# Point mutations in a minibinder against a Cytophagales protein-glutamate methylesterase

The target was a protein-glutamate methylesterase from Cytophagales.

Target sequence: MIKSSKIVVMGGSWGGLQASLSVLKELPATYPIPIVLVLHRLRNFEGSLPELYDSKTLLKAVEVDEKEEALPGHVYLAPSNYHVLLEKDQTFSLDDSELENYSRPAIDVTFTSAADVYGSNTIGILLSGASRDGSAGLKYISDRGGTVVVQDPAEAELDTMPLAAIDQVPDGEIMNLEQIQAYLLSLT

Starting binder sequence: MTLEEYEKEFLRLDPRAKGFLESIRKVYDESIAEFGEAFAPSFLKVLRAVLNDFIDDLGKTPFPELLAEFMFQYELAVWLFKKEMERKEEERRR

Predicted complex (target, then binder):
């Protein structure tokens, strides 16, 4: 499978599970851009998101592992209790350093690392959530010429995360979930 | 542990948990109304994980963020519960 020049990095918390499923559900199994999804998760909860995403989308859902390549046709889920980083060779690494924004995984960590690797080909999407995590990461993506998309706060289950992102990146694209899905489909 | 025992434990760790616990109680009552008493163990499993995370963080995680983490895992627990109920219904029809 050929590595993509682009990456989608997507984040959320409360309301983010349903929002991300809505965005991803119609993407084809051959979707040409790897998708990394960082959802705030409990560290002491045993459970796996891949089964849910496999059942609700056409993508191959994988919890990220060390040294795994970021490949088309996949949604890569940040595992509980690790930060997910993109490396220069477009592989993943897992990091168990301190919490960022009270979270591990943290959205800012993944967004920043993705922008360091993919530059202006980074597409950052921030969904419903209850914290400011992700806002600094979107700013970092924007500063490197990447695309910034924020879920419309009027639609979001919790608008704290979208509003913080809009405040941090006022020229980012505001889209409802149907628009985000259409946008991602347009990138084929 | 019961919901009441978890509530007492949160309040023992931080008396400012009152608002968080009011939200938890509301979600609990709604979930039991929709899914029945059989859902209570699934709910309490998520609450246990939230308590353990709170303890591991030395009580530093703000309650709004803790509630967001609870709500995420609660949605997953509902999906798993529904999937299990569908499986049991299929077995009865066999």
């Amino acid at each position: 499978m050929i590595k993509s020049s682009k990456i989608v990095v997507m984040g959320g918390s409360w309301g983010g599970l349903q929002a991300s499923l809505s965005v991803l559900k119609e993407l084809p199994a051959t979707y040409p851009i790897p998708i990394v999804l960082v959802l705030h998760r409990l560290r002491n909860f045993e459970g796996s998101l891949p089964e849910l995403y496999d059942s609700k989308t056409l993508l191959k859902a994988v919890e990220v592992d060390e040294k795994e390549e970021a490949l088309p046709g996949h949604v890569y889920l940040a595992p509980s209790n690790y930060h997910v980083l993109l490396e220069k060779d477009q592989t993943f690494s897992l990091d168990d350093s301190e919490l960022e924004n009270y979270s591990r995984p943290a959205i800012d960590v993944t967004f920043t690392s993705a922008a360091d690797v993919y530059g202006s080909n980074t597409i950052g999407i921030l969904l419903s959530g209850a914290s400011r995590d992700g806002s600094a990461g979107l700013k970092y993506i924007s500063d490197r010429g990447g695309t910034v998309v924020v879920q419309d706060p009027a639609e979001a289950e919790l608008d704290t995360m979208p509003l913080a992102a809009i405040d941090q990146v006022p020229d980012g694209e505001i889209m409802n979930l149907e628009q985000i899905q259409a946008y991602l489909l347009s990138l084929t | 542990m019961t919901l009441e025992e978890y509530e007492k434990e949160f309040l023992r760790l931080d008396p400012r948990a009152k608002g968080f616990l009011e939200s938890i109680r509301k979600v609990y009552d709604e979930s039991i109304a929709e899914f029945g008493e059989a859902f209570a163990p699934s709910f309490l499993k998520v609450l246990r994980a939230v308590l353990n995370d709170f303890i591991d963080d030395l009580g530093k995680t703000p309650f709004p963020e803790l509630l967001a983490e609870f709500m995420f895992q609660y949605e997953l627990a509902v999906w798993l519960f529904k999937k299990e109920m569908e499986r049991k219904e299929e077995e009865r029809r066999r």

All structures and binding changes described here were predicted by computation, not measured in an experiment.

## Round 1: N52V

Binder N52, on helix 3, rested against target loop residue N44 and was changed to valine. Predicted binding was essentially unchanged, so the starting design remained the parent sequence. Valine kept the contact with N44, which suggested that the binder's amide group was not needed there.

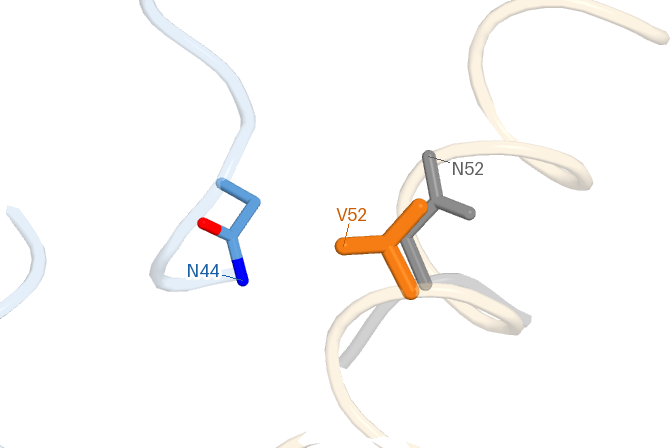
N52V beside target N44, with the old side chain in gray, the new one in orange and the target in blue. Each close-up shows one of several predicted models, with close polar atoms joined by dashes; a bond that most other predictions lack is treated as absent in the text.

## Round 2: L67M

On binder helix 4, L67 lay against target W14. Replacing it with methionine gave a predicted loss, and the mutation was dropped. The variant could not be placed reliably on the target, so its contacts offered no explanation. Possibly the flexible methionine fitted the tryptophan ring less well than branched leucine did.

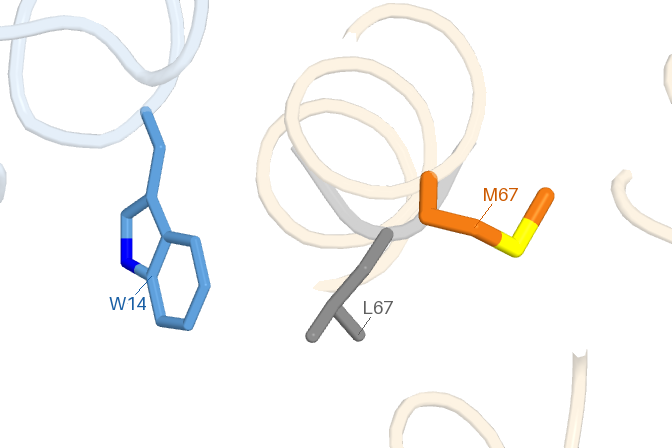
L67M near target W14, with the variant overlaid on the parent's pose.

## Round 3: F72Y

Binder F72, on helix 4, sat among target L17, L39, R41 and L49, and tyrosine added a hydroxyl to its ring. The variant underperformed in silico and was set aside. Its binding geometry was uncertain, but these largely nonpolar surroundings may have had no room for a longer ring system with a polar tip.

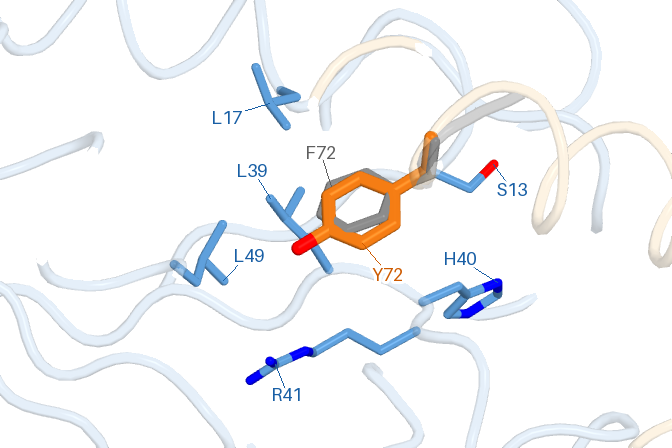
F72Y among target residues including L17, L39, R41 and L49.

## Round 4: E65D

Binder E65, on helix 4, contacted target S131 and was shortened to aspartate. The result was level with the parent sequence in silico and was not kept. D65 only grazed target N101, Y102 and S131, so the glutamate's closer contact had probably been worth little overall.

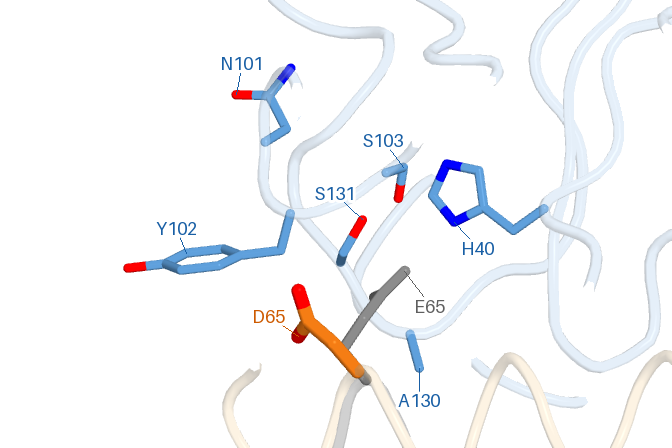
E65D with nearby target residues, including N101, Y102 and S131.

## Round 5: D56E

This mutation lengthened binder D56, a helix 3 residue hydrogen-bonded to target N44. There was no clear predicted gain or loss, and aspartate stayed. E56 kept the hydrogen bond and added a salt bridge to target R43. The cost of ordering a longer side chain may have offset that extra attraction.

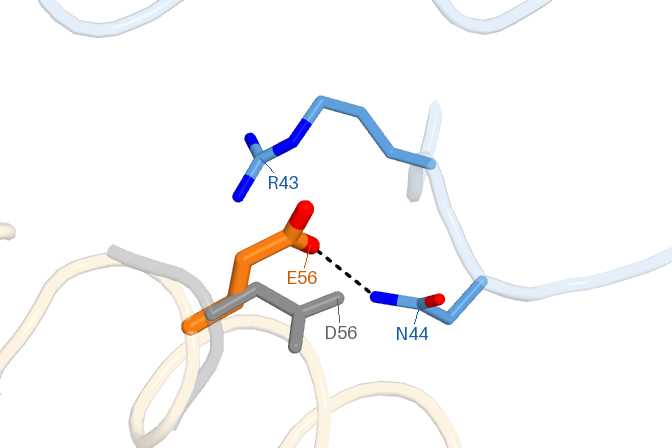
D56E alongside target R43 and N44.

## Round 6: D57Q

Binder D57, on helix 3, formed a salt bridge with target R43. Putting glutamine there caused a large predicted loss, and the parent sequence was retained. No dependable bound arrangement emerged. Glutamine is both neutral and longer than aspartate, so the missing charge was a likely cause, though shape could also have mattered.

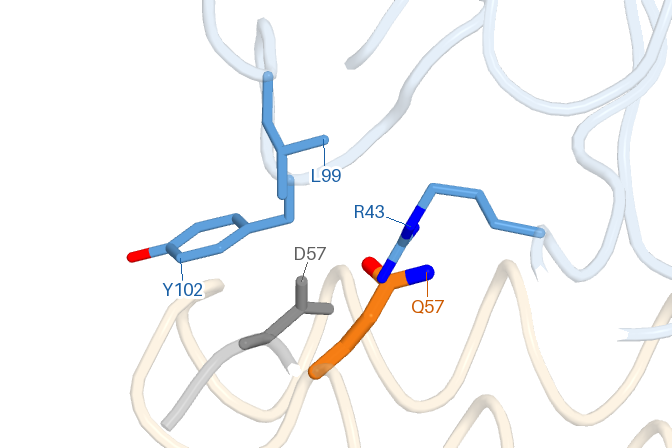
D57Q overlaid on the parent's pose, with target R43, L99 and Y102.

## Round 7: E75N

Binder E75, on helix 4, made only glancing contact with target L17 and Q18. The asparagine variant underperformed the parent sequence in silico and was discarded. Its position on the target was unresolved, and the faint original contacts did not account for the loss. The acidic group may have mattered more than they implied.

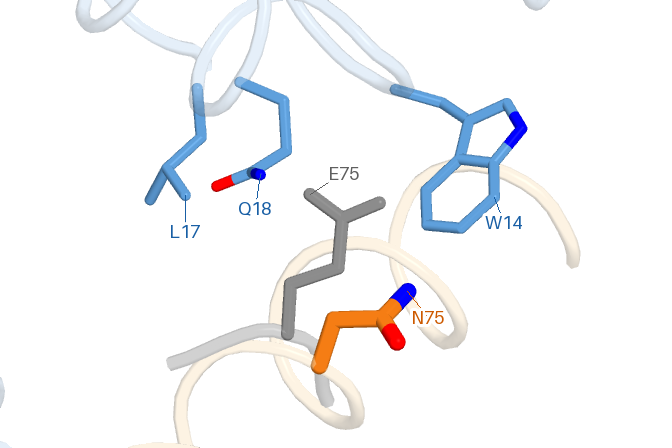
E75N near target W14, L17 and Q18.

## Round 8: D57L

Binder D57, the helix 3 partner of target R43, was next replaced with leucine. A large predicted loss followed, and the mutation was rejected. The modelled complex was too uncertain to interpret. Still, a polar and a nonpolar replacement had now both done badly, which pointed to their shared lack of a negative charge.

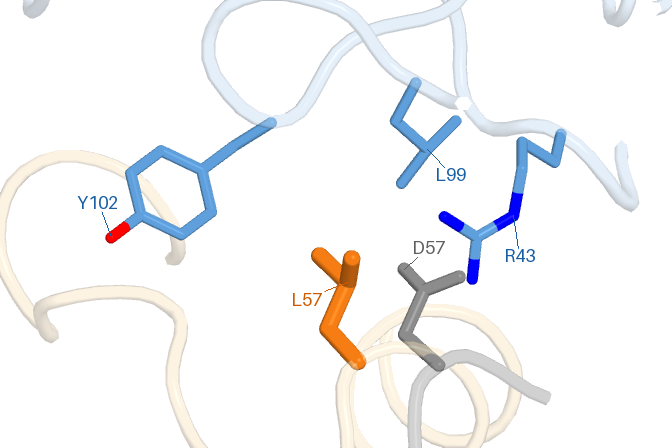
D57L with target R43, L99 and Y102.

## Round 9: E65I

Binder E65, which lay against target S131 from helix 4, was changed to isoleucine. This produced a large predicted gain, and the E65I variant became the parent sequence.

I65 kept the contact with S131 and also pressed against target Y102. Elsewhere, binder E75 gained a hydrogen bond to target W14, while binder L67 lost its contact with that residue. A branched hydrocarbon probably suited the tyrosine ring better than glutamate or aspartate, either of which would have to shed water to sit snugly there. The rearrangement around W14 may also have contributed.

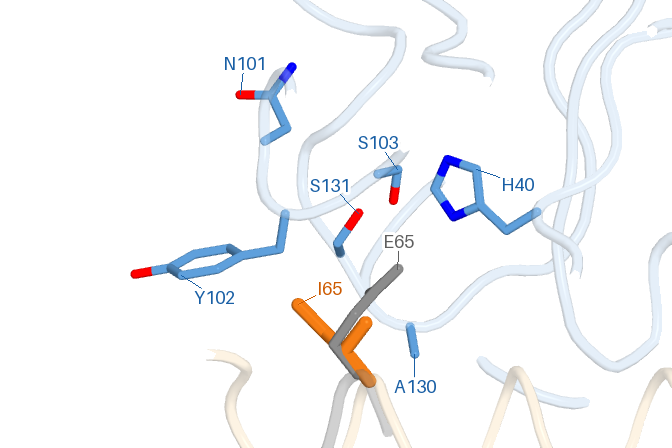
E65I with surrounding target residues, including Y102 and S131.

## Round 10: D53F

Binder D53, on helix 3, nestled against target L42 and R43. It formed a salt bridge with R43 and hydrogen bonds to the backbone of target R43 and N44, as well as to the N44 side chain. With phenylalanine in its place, the design underperformed the new parent sequence by a wide margin in silico and was dropped.

F53 retained only the L42 contact. Binder N52 also lost touch with target N44 and binder D57 lost its salt bridge, although binder L76 reached target G47. The aspartate had apparently anchored this target loop through polar bonds that a phenyl ring could not supply.

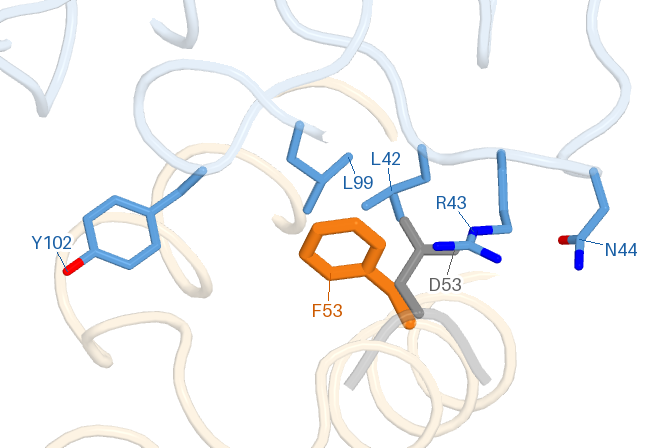
D53F with target L42, R43, N44, L99 and Y102.

## Round 11: E75D

Binder E75, now hydrogen-bonded to target W14 from helix 4, was shortened to aspartate. Predicted binding held steady, and the parent sequence stayed as it was. D75 preserved the hydrogen bond. Together with E75N, this suggested that charge mattered more than length, although the two mutations were made in different parent sequences.

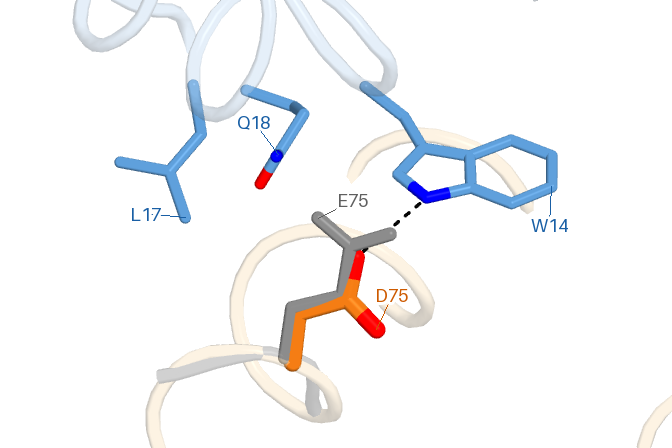
E75D near target W14, L17 and Q18.

## Round 12: N52S

Serine replaced binder N52, which still leaned on target N44 from helix 3. The mutation was neutral in silico and was not carried forward. S52 maintained the contact, as valine had, so this position seemed tolerant of modestly sized side chains, polar or not.

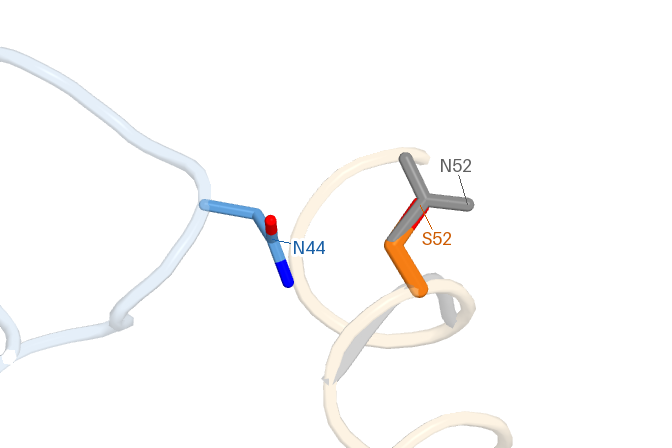
N52S beside target N44.

## Round 13: A49G

Binder A49, on helix 3, touched target N44 and F45, and glycine removed its methyl group. The variant roughly matched the parent sequence in silico, and alanine was kept. G49 merely brushed target L42 and N44. The methyl contact was probably a minor part of the interface.

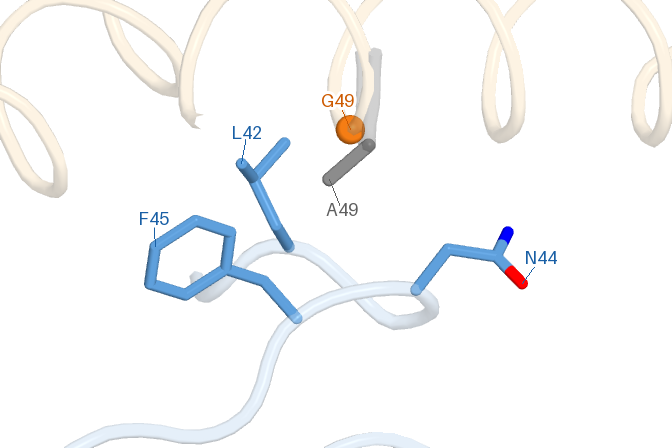
A49G with target L42, N44 and F45.

## Round 14: L80M

Binder L80, on helix 4, had no persistent contact with the target and was swapped for methionine. The prediction hardly moved, leaving the parent sequence in place. M80 did not engage the target consistently either, which likely explained why exchanging these hydrophobic residues mattered so little.

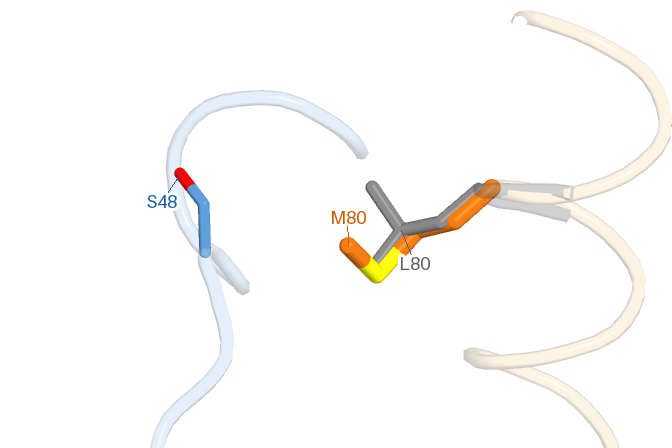
L80M near target S48.

## Round 15: K83R

Farther along helix 4, binder K83 formed a salt bridge with target E51. Arginine brought neither a predicted gain nor a loss and was not adopted. R83 gave up the bridge and only skimmed target S55. That charge pair probably contributed little, as is common for salt bridges exposed to water.

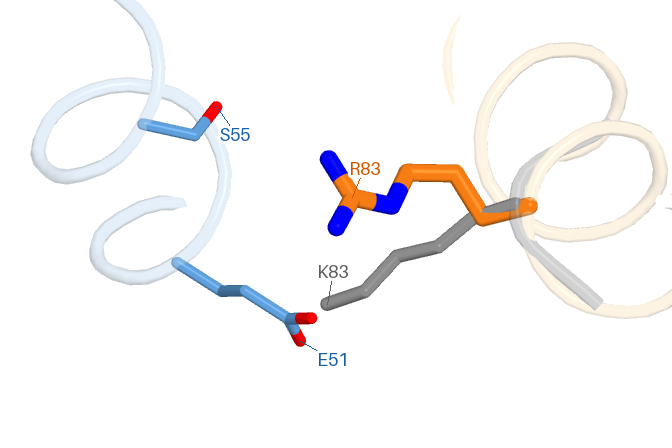
K83R with target E51 and S55.

## Round 16: D57N

Asparagine replaced binder D57 on helix 3, keeping nearly the same shape while removing the charge that paired with target R43. The outcome was a predicted loss, so aspartate remained.

N57 made no salt bridge and only faint contact with target L99 and Y102. Binder D53 also lost its hydrogen bonds to the backbone of target R43 and N44, and binder N52 came away from N44. All three neutral replacements had now underperformed, suggesting that the charge at position 57 helped hold helix 3 against this loop.

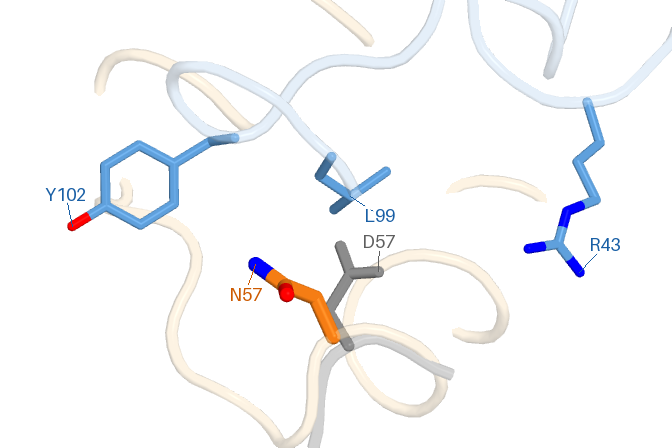
D57N with target R43, L99 and Y102.

## Round 17: R16K

Binder R16, on helix 2, made no lasting contact with the target and was changed to lysine. The two versions performed alike in silico, and arginine stayed. K16 was also clear of the target and kept the positive charge, so it presumably disturbed little.

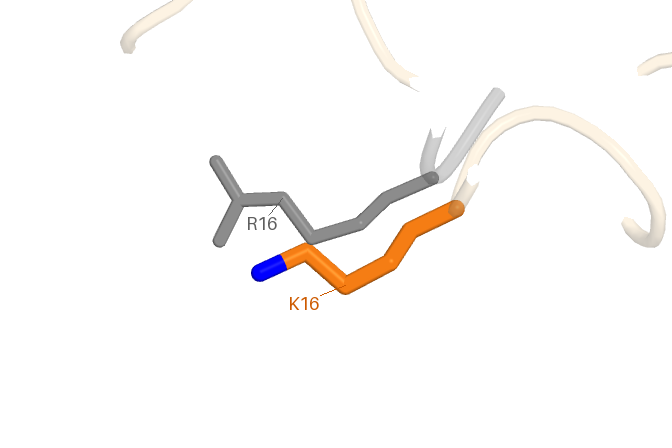
R16K, with no target residue close enough to be drawn.

## Round 18: F72T

Binder F72, on helix 4 and still surrounded by target L17, L39, R41 and L49, was replaced with the much smaller threonine. The variant outperformed the parent sequence in silico, and F72T was carried forward alongside E65I.

T72 traded the ring's contacts for a hydrogen bond to the backbone of target W14. Binder L67 regained its contact with W14 and binder L76 met target G47, while binder E75 lost its hydrogen bond to W14. One reading was that a smaller residue let helix 4 settle differently, with a hydroxyl at the right distance from the target backbone. Tyrosine, tried in the earlier parent sequence, had instead added bulk and held its hydroxyl much farther out.

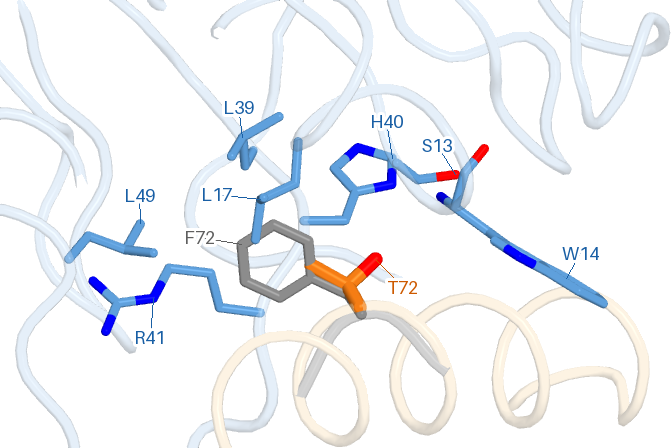
F72T among target residues including W14, L17, L39, R41 and L49.

## The design with E65I and F72T

The best design overall carried E65I and F72T. It showed a large predicted gain over the starting binder, and its interface was modelled with confidence.

Final binder sequence: MTLEEYEKEFLRLDPRAKGFLESIRKVYDESIAEFGEAFAPSFLKVLRAVLNDFIDDLGKTPFPILLAEFMTQYELAVWLFKKEMERKEEERRR

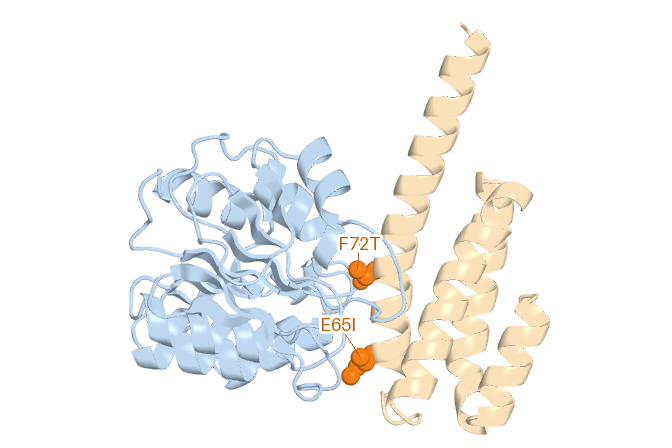
The whole final complex, with the target in pale blue, the binder in pale orange and the side chains changed by E65I and F72T as orange spheres.

## What the predictions favored against this target

On binder helix 3, the predictions favored aspartates at positions 53 and 57, facing the target loop around R43 and N44. D53 bonded to both backbone and side chains, while D57 paired with R43. An aromatic ring at 53 and a neutral residue at 57 were the clearest things to avoid.

On binder helix 4, they favored a branched hydrophobic residue over an acid at 65, against target Y102 and S131. At 72 they favored threonine, a small side chain able to hydrogen-bond to the target W14 backbone, and disfavored tyrosine. Leucine was preferred to methionine at 67. Either acid served at 75, whereas asparagine gave a predicted loss, though neither position was retested after F72T.

The final model also placed binder M71 against target W14, binder V46, V50 and Q73 against the patch formed by target L42 and F45, and binder L76 and W79 against target L52. These were never mutated, so their preferences remained unknown. The substitutions tried at binder positions 16, 49, 52, 56, 80 and 83 made little predicted difference, even when a salt bridge was added or removed. The combination the predictions favored most was the acidic pair at 53 and 57, isoleucine at 65 and threonine at 72.